Engineer: The target is bacterial shikimate kinase: MKRDKISVVGFMGSGKTTIGLLLANFLNYFFYDLDEYIEKKEGKSIKDIFADYGEEHFRNLESFYLKELIEKHNKIVISTGGGIIKREINRKLLKEKTFVVFLDGSFEVFMNRLEGTEEKDKRPLMSLGKDELYNLWISRKPLYEEVATLKINVDSKTPYQIVREILDFYGKM

The starting minibinder is: MRVRLLEELPDGRFRLRAGFTDEDVRRLAAETGDPSERRYVEILFRLSEDIAIEQGDEETAARIREMFDRYREYLRRLQ

Predicted starting complex, target first:
Amino acid sequence: MKRDKISVVGFMGSGKTTIGLLLANFLNYFFYDLDEYIEKKEGKSIKDIFADYGEEHFRNLESFYLKELIEKHNKIVISTGGGIIKREINRKLLKEKTFVVFLDGSFEVFMNRLEGTEEKDKRPLMSLGKDELYNLWISRKPLYEEVATLKINVDSKTPYQIVREILDFYGKM
Amino acid sequence: MRVRLLEELPDGRFRLRAGFTDEDVRRLAAETGDPSERRYVEILFRLSEDIAIEQGDEETAARIREMFDRYREYLRRLQ
């Protein structure tokens, strides 16, 4: 049975927002960026939420709003934050209620993509050194794999090629 | 937010959605009142142009650039 809720997961720099927007366009689904949704609902940036209340509080909000989006809507694409898979309850919700696209790729490609964007200035974890980010990437990769319905390697592919692969798989279901 | 700029042709190529007009651009500008929604629409316009170029369809790419210019102009008028 085809699920009409798509979640896009992956490490920072993997292209979740880019791919999510294109998917929503071609499917005529609503697009949500979960981090932006949290910021709108809370009236604070994620950086300020971390600074004012800490990571645990942010993870509580993240779980709450992920559940809200999934329960309240059909025909949606949700671009998620890189840490969405840290909590088991989020992993279960994603795996059980959504078609999960994992955007996989090399750490070097992800770091190069982040270098030229303002996205790195908005994320609390981007203050980490490169070695710390690499360890984070390594630790998170098995968790993305755990929830994935479809894993796509993004190295050397354009956004169009990636979306074509996703749509071809999604349409056959 | 829901925005549909491109449609898929039977042969798998993409083009600017049939019937996407200046009025649709004006309506889109009026409907995207929030900065994050405006940013996503801009990303989608840029991605759509890139797809047209990748497909070798320079006419569609130029039309998308023109529509993007009109979108930004309509946003300025609304301020």

Analyst: All structures and effects here come from computed predictions of the interface, not from measurements.

Engineer: What does L5Y/Y40W do to the binder?

Analyst: Loop residue L5 makes a backbone hydrogen bond to target N25, and Y40, on helix 2, rests against target T17, L21, F31 and E36. Predicted binding is reduced. Y5 only grazes N25, while W40 trades T17 for target D33 and hydrogen-bonds to E36. The lost backbone bond or the larger ring could be responsible.

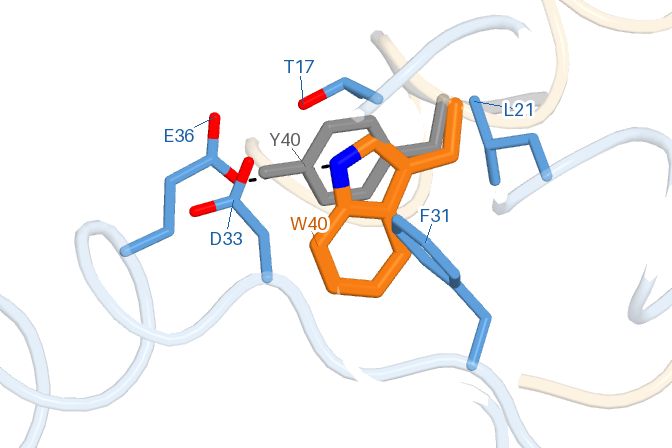
Y40W beside target T17, L21, F31, D33 and E36, with the old side chain gray, the new one orange and target residues blue. Only one of the repeated predictions is pictured each time, with dashes for its possible hydrogen bonds; the text counts only contacts that most of the models share.

Engineer: What about S36T/L47V, both on helix 2?

Analyst: S36 brushes target E36 and K40, and L47 sits against target T18, L22 and P159. This mutant is predicted to bind better and becomes the reference, the design to beat. T36 packs against E36, and V47 keeps the leucine's partners. Binder R4, R39 and I43 gain contacts with target N25, E119 and T18, respectively. The shorter valine may let the helix settle closer, though either change could contribute.

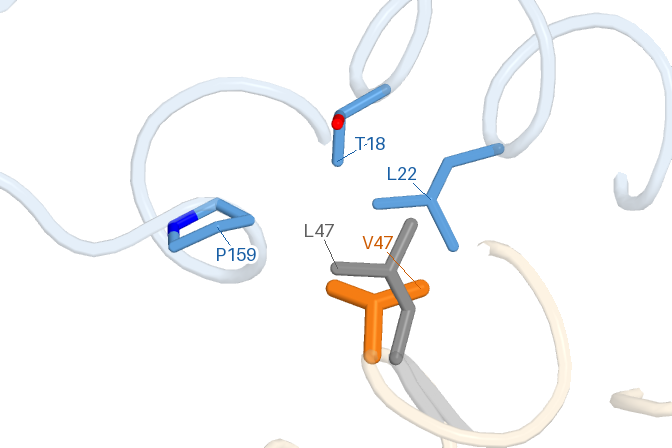
L47V with target T18, L22 and P159.

Engineer: And R4E/G12E on that reference?

Analyst: R4 lies against target N25 and N28, while G12, on strand 2, bonds through its backbone to target Y160. Predicted binding is sharply reduced. E4 hydrogen-bonds to N28 but leaves N25, which also loses its backbone bond from binder L6. E12 gives up Y160 and sits near target D168, so charge repulsion probably compounds the lost bonds.

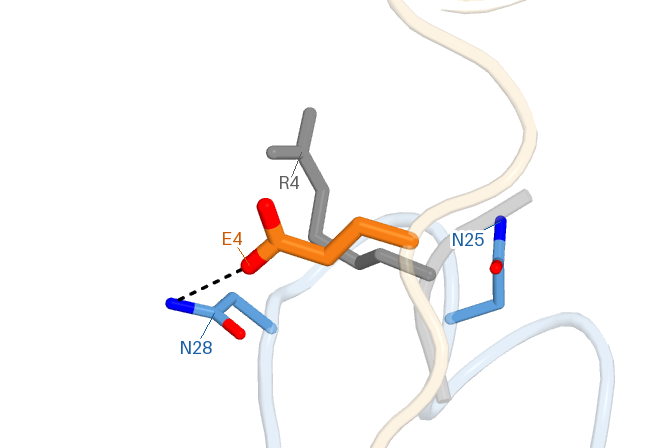
R4E with target N25 and N28.

Engineer: How does V47W/Q55M fare?

Analyst: V47 occupies the patch formed by target T18, L22 and P159, and Q55, farther along the helix, skims target Y160. The pair is predicted to be strongly deleterious. W47 meets the same patch and M55 leans on Y160, but binder R4 and L6 lose their contacts with target N25. Tryptophan may be bulky enough to shift the binder.

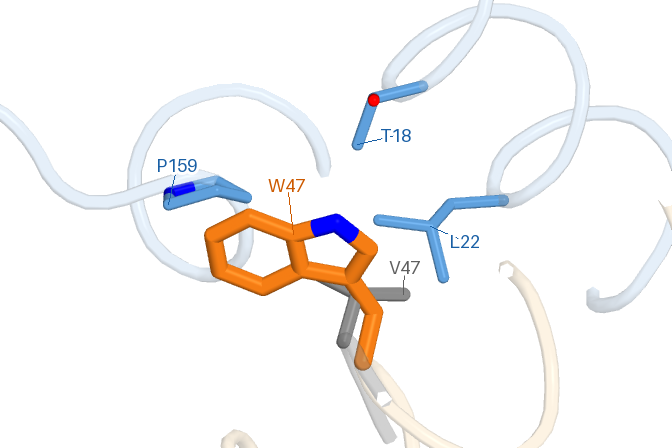
V47W with target T18, L22 and P159.

Engineer: What happens with I51M/Q55Y?

Analyst: On helix 2, I51 touches target L22 and Y160, with Q55 at the edge of Y160. The mutant is predicted to bind worse. M51 loses L22, Y55 adds no firm contact, and binder E54 comes away from target T158. Branched isoleucine may seat this end of the helix better than flexible methionine.

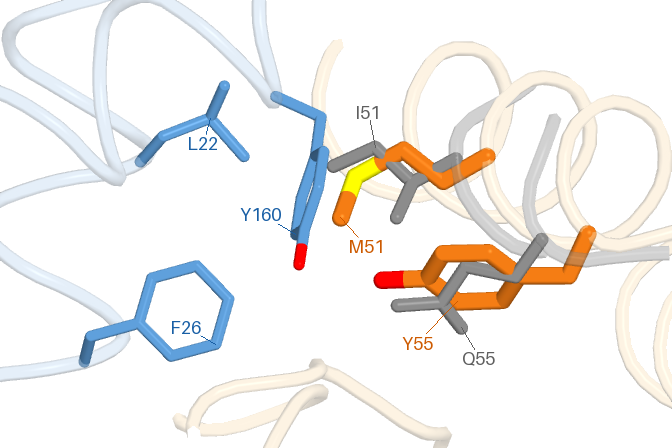
I51M and Q55Y with target L22, F26 and Y160.

Engineer: And the loop changes L5F/D11P?

Analyst: L5 has its backbone bond to target N25, and D11 has no lasting target contact. Together the changes are predicted to be deleterious. F5 keeps the bond and P11 stays off the target, yet binder L44 loses target L22 and binder V47 loses target P159. The contacts at the changed positions don't explain this.

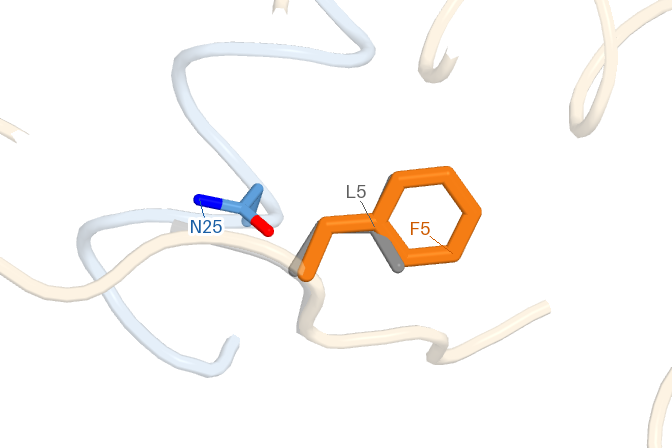
L5F with target N25.

Engineer: What does R13L/Y40V give?

Analyst: R13, on strand 2, only just reaches target Y160, while Y40 covers target T17, L21 and F31. Predicted binding is greatly reduced. The binder cannot be placed reliably, so there are no new contacts to interpret. Valine may be too short to cover that surface, but R13L could matter too.

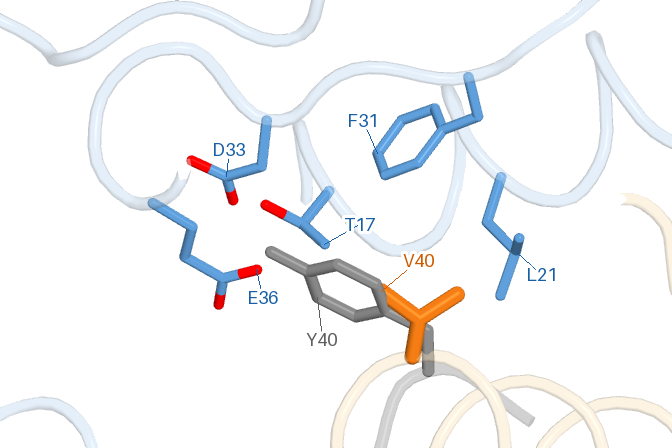
Y40V with target T17, L21, F31, D33 and E36.

Engineer: How about M1V/E54M?

Analyst: M1 pairs backbone to backbone with target F31. E54, on helix 2, hydrogen-bonds to target T158 and contacts target Y160. This mutant is predicted to bind much worse. V1 preserves the pairing, whereas M54 merely touches T158. Methionine cannot replace the carboxylate's hydrogen bond, making it the likelier cause, although the changes aren't separated.

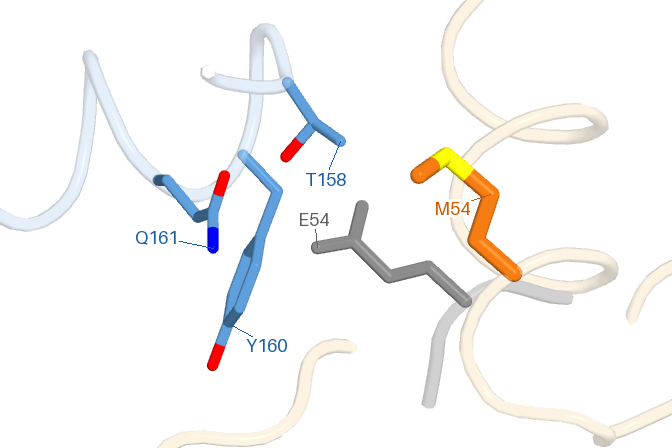
E54M with target T158, Y160 and Q161.

Engineer: What of L6M/R13Q, in the strands?

Analyst: L6 rests on target F26 and makes a backbone bond to target N25, while R13 grazes target Y160. Predicted binding is reduced. M6 keeps F26 but loses the bond, and Q13 remains marginal. Binder G12 and D34 lose their links to target Y160 and K40. Small shifts in the strands may cost more than is gained by new contacts, such as binder F14 with target L167.

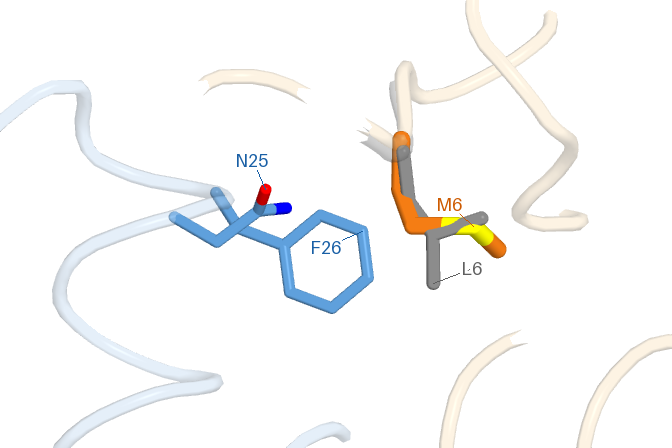
L6M with target N25 and F26.

Engineer: And M1W/L5T?

Analyst: Both residues use their backbones, M1 bonding to target F31 and L5 to target N25. The changes are predicted to be strongly deleterious. W1 keeps its bond and adds target L21, and T5 hydrogen-bonds to N25. However, binder L44 and V47 lose target L22 and T18, respectively. The tryptophan may crowd helix 2, which also uses L21.

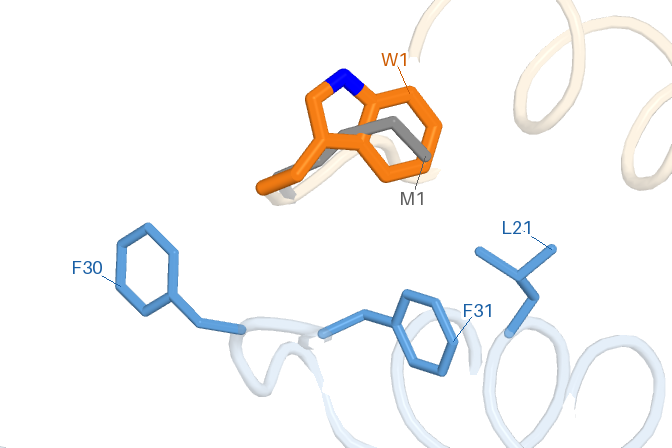
M1W with target L21, F30 and F31.

Engineer: What follows from R2Q/F14Q?

Analyst: R2 stretches along target N28, Y29 and F30, and F14, on strand 2, meets target F26 and Y160. Predicted binding is reduced by a wide margin. Q2 gains hydrogen bonds to N28 but loses Y29. Q14 keeps its neighbors, though a polar amide probably suits those aromatic rings less well than phenylalanine does. Helix 2 also loses some packing.

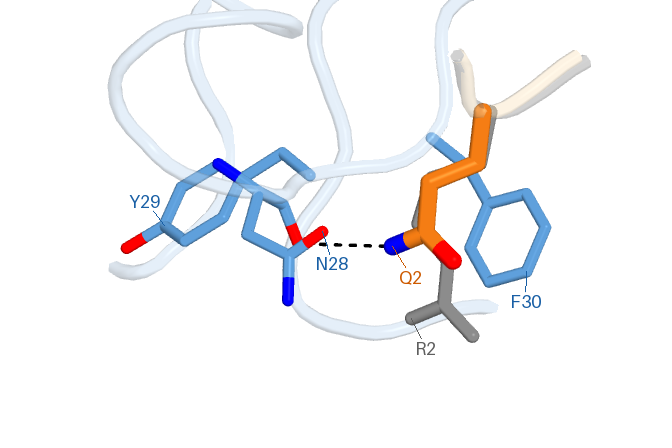
R2Q with target N28, Y29 and F30.

Engineer: How does D34E/I43W compare?

Analyst: Loop residue D34 forms a salt bridge with target K40, and I43, on helix 2, touches target T18 and L21. Predicted binding is essentially unchanged, so the reference stays. The binder sits differently, with E34 making no steady contact and W43 reaching target T18, L22 and P159. New packing may offset the lost bridge, but the altered placement makes that uncertain.

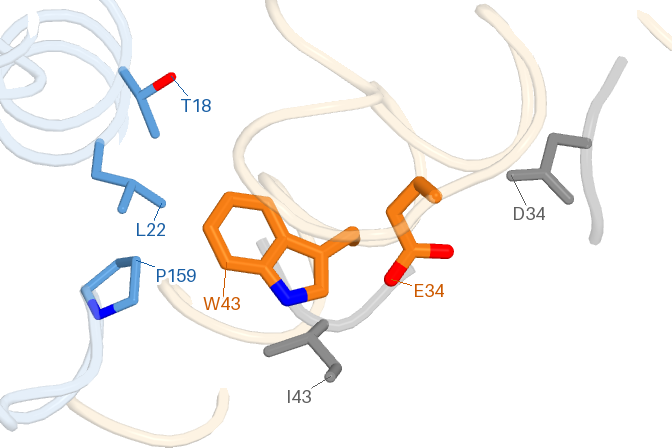
I43W and D34E with target T18, L22 and P159, the old binder overlaid on the new pose.

Engineer: What about R4Q/Y40H?

Analyst: R4 contacts target N25 and N28, and Y40 contacts target T17, L21 and F31. Predicted binding is greatly improved, and this mutant becomes the reference. Q4 hydrogen-bonds to the backbone of N25. H40 keeps L21 and F31 and bonds to target E36, while binder Q55 gains a bond to target Y160. A compact polar ring seems to suit this partly greasy, partly acidic site. Tryptophan also bonded to E36, so that bond alone is unlikely to explain the gain, and Q4 may share the credit.

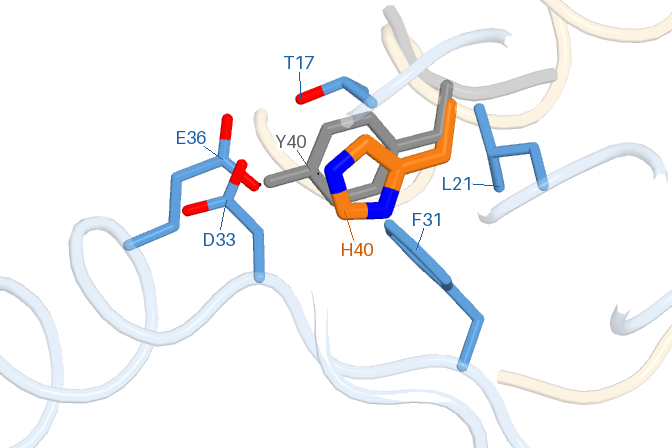
Y40H with target T17, L21, F31, D33 and E36.

Engineer: And H40I/E54T from there?

Analyst: H40 lies on target L21 and F31 and bonds to target E36, while E54 bonds to target T158 and touches target Y160. The mutant is predicted to bind far worse, and no dependable arrangement of the complex emerges. Isoleucine's side chain cannot hydrogen-bond and threonine has less reach than glutamate, so both anchors may be lost.

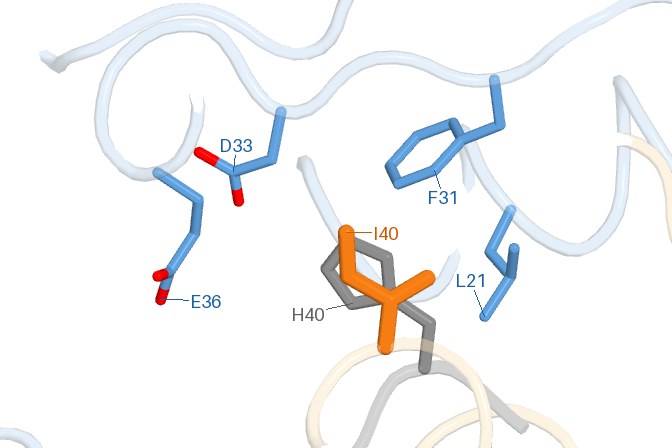
H40I with target L21, F31, D33 and E36.

Engineer: What does T32S/E37V do?

Analyst: Neither T32, on helix 1, nor E37, on helix 2, touches the target consistently. The pair is predicted to be beneficial and joins the reference. S32 and V37 also stay off the target, so contacts don't explain the gain. An effect on the binder's own shape is possible.

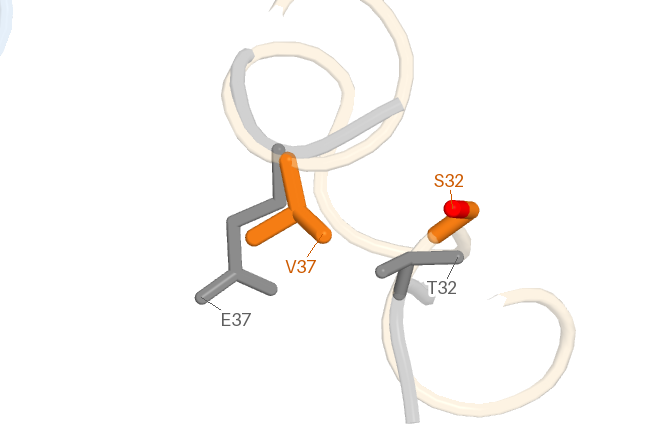
T32S and E37V, with no target residue close enough to draw.

Engineer: How about E8Q/R39S?

Analyst: E8, on strand 1, forms a salt bridge with target R164 but lies near target D168. R39, on helix 2, bridges to target E36 and E119 but lies near target K122. The changes are predicted to be neutral and are not kept. Q8 rests on target F26, and S39 has no stable contact. Relief from like-charge repulsion may balance the lost bridges.

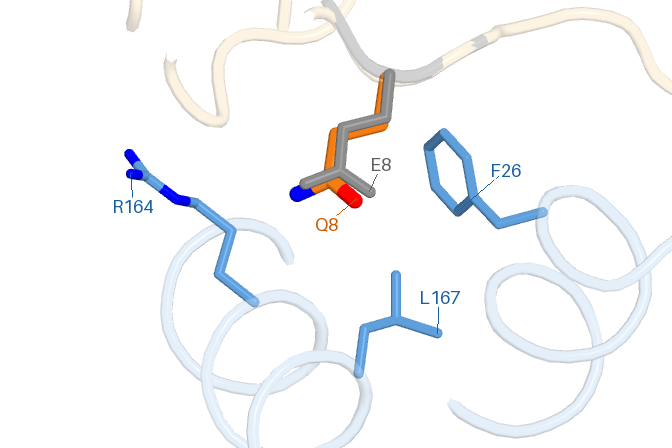
E8Q with target F26, R164 and L167.

Engineer: Which design is best overall?

Analyst: The one carrying R4Q/T32S/S36T/E37V/Y40H/L47V. It is predicted to bind far better than the start, with a confidently modelled interface.

Its sequence is: MRVQLLEELPDGRFRLRAGFTDEDVRRLAAESGDPTVRRHVEILFRVSEDIAIEQGDEETAARIREMFDRYREYLRRLQ

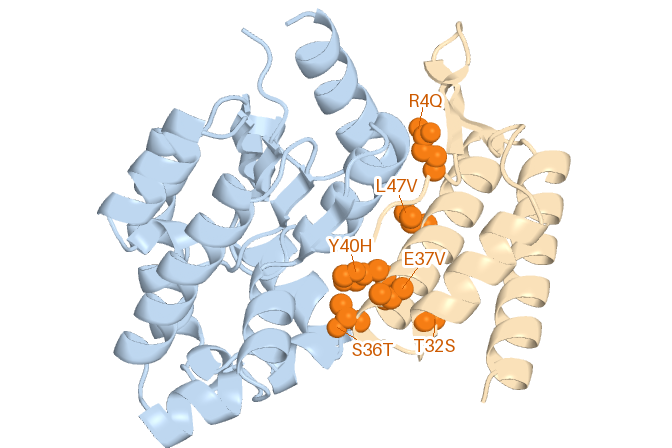
The final complex, with the target pale blue, the binder pale orange and side chains that differ from the start as orange spheres.

Engineer: What does this target want from a binder?

Analyst: The changes came in pairs, so individual preferences are inferences. Along binder helix 2, the predictions favor threonine at 36, a compact polar ring at 40 facing target L21, F31 and E36, and medium or small aliphatic side chains at 43, 44, 47 and 51 over target T18, L21, L22 and P159. Binder E54 and Q55 supply hydrogen bonds to target T158 and Y160.

At the binder's N-terminal end, they favor backbone bonds from positions 1, 5 and 6 to target F31 and N25, with arginine at 2 and glutamine at 4. Position 14 suits an aromatic ring against target F26 and Y160. The salt bridges from binder 8 and 39 appear dispensable when removed together.

The predictions disfavor mutants with tryptophan at binder position 1 or 47, aromatics at 5, valine, isoleucine or tryptophan at 40, a replacement for E54, or an acid at 12 beside target D168.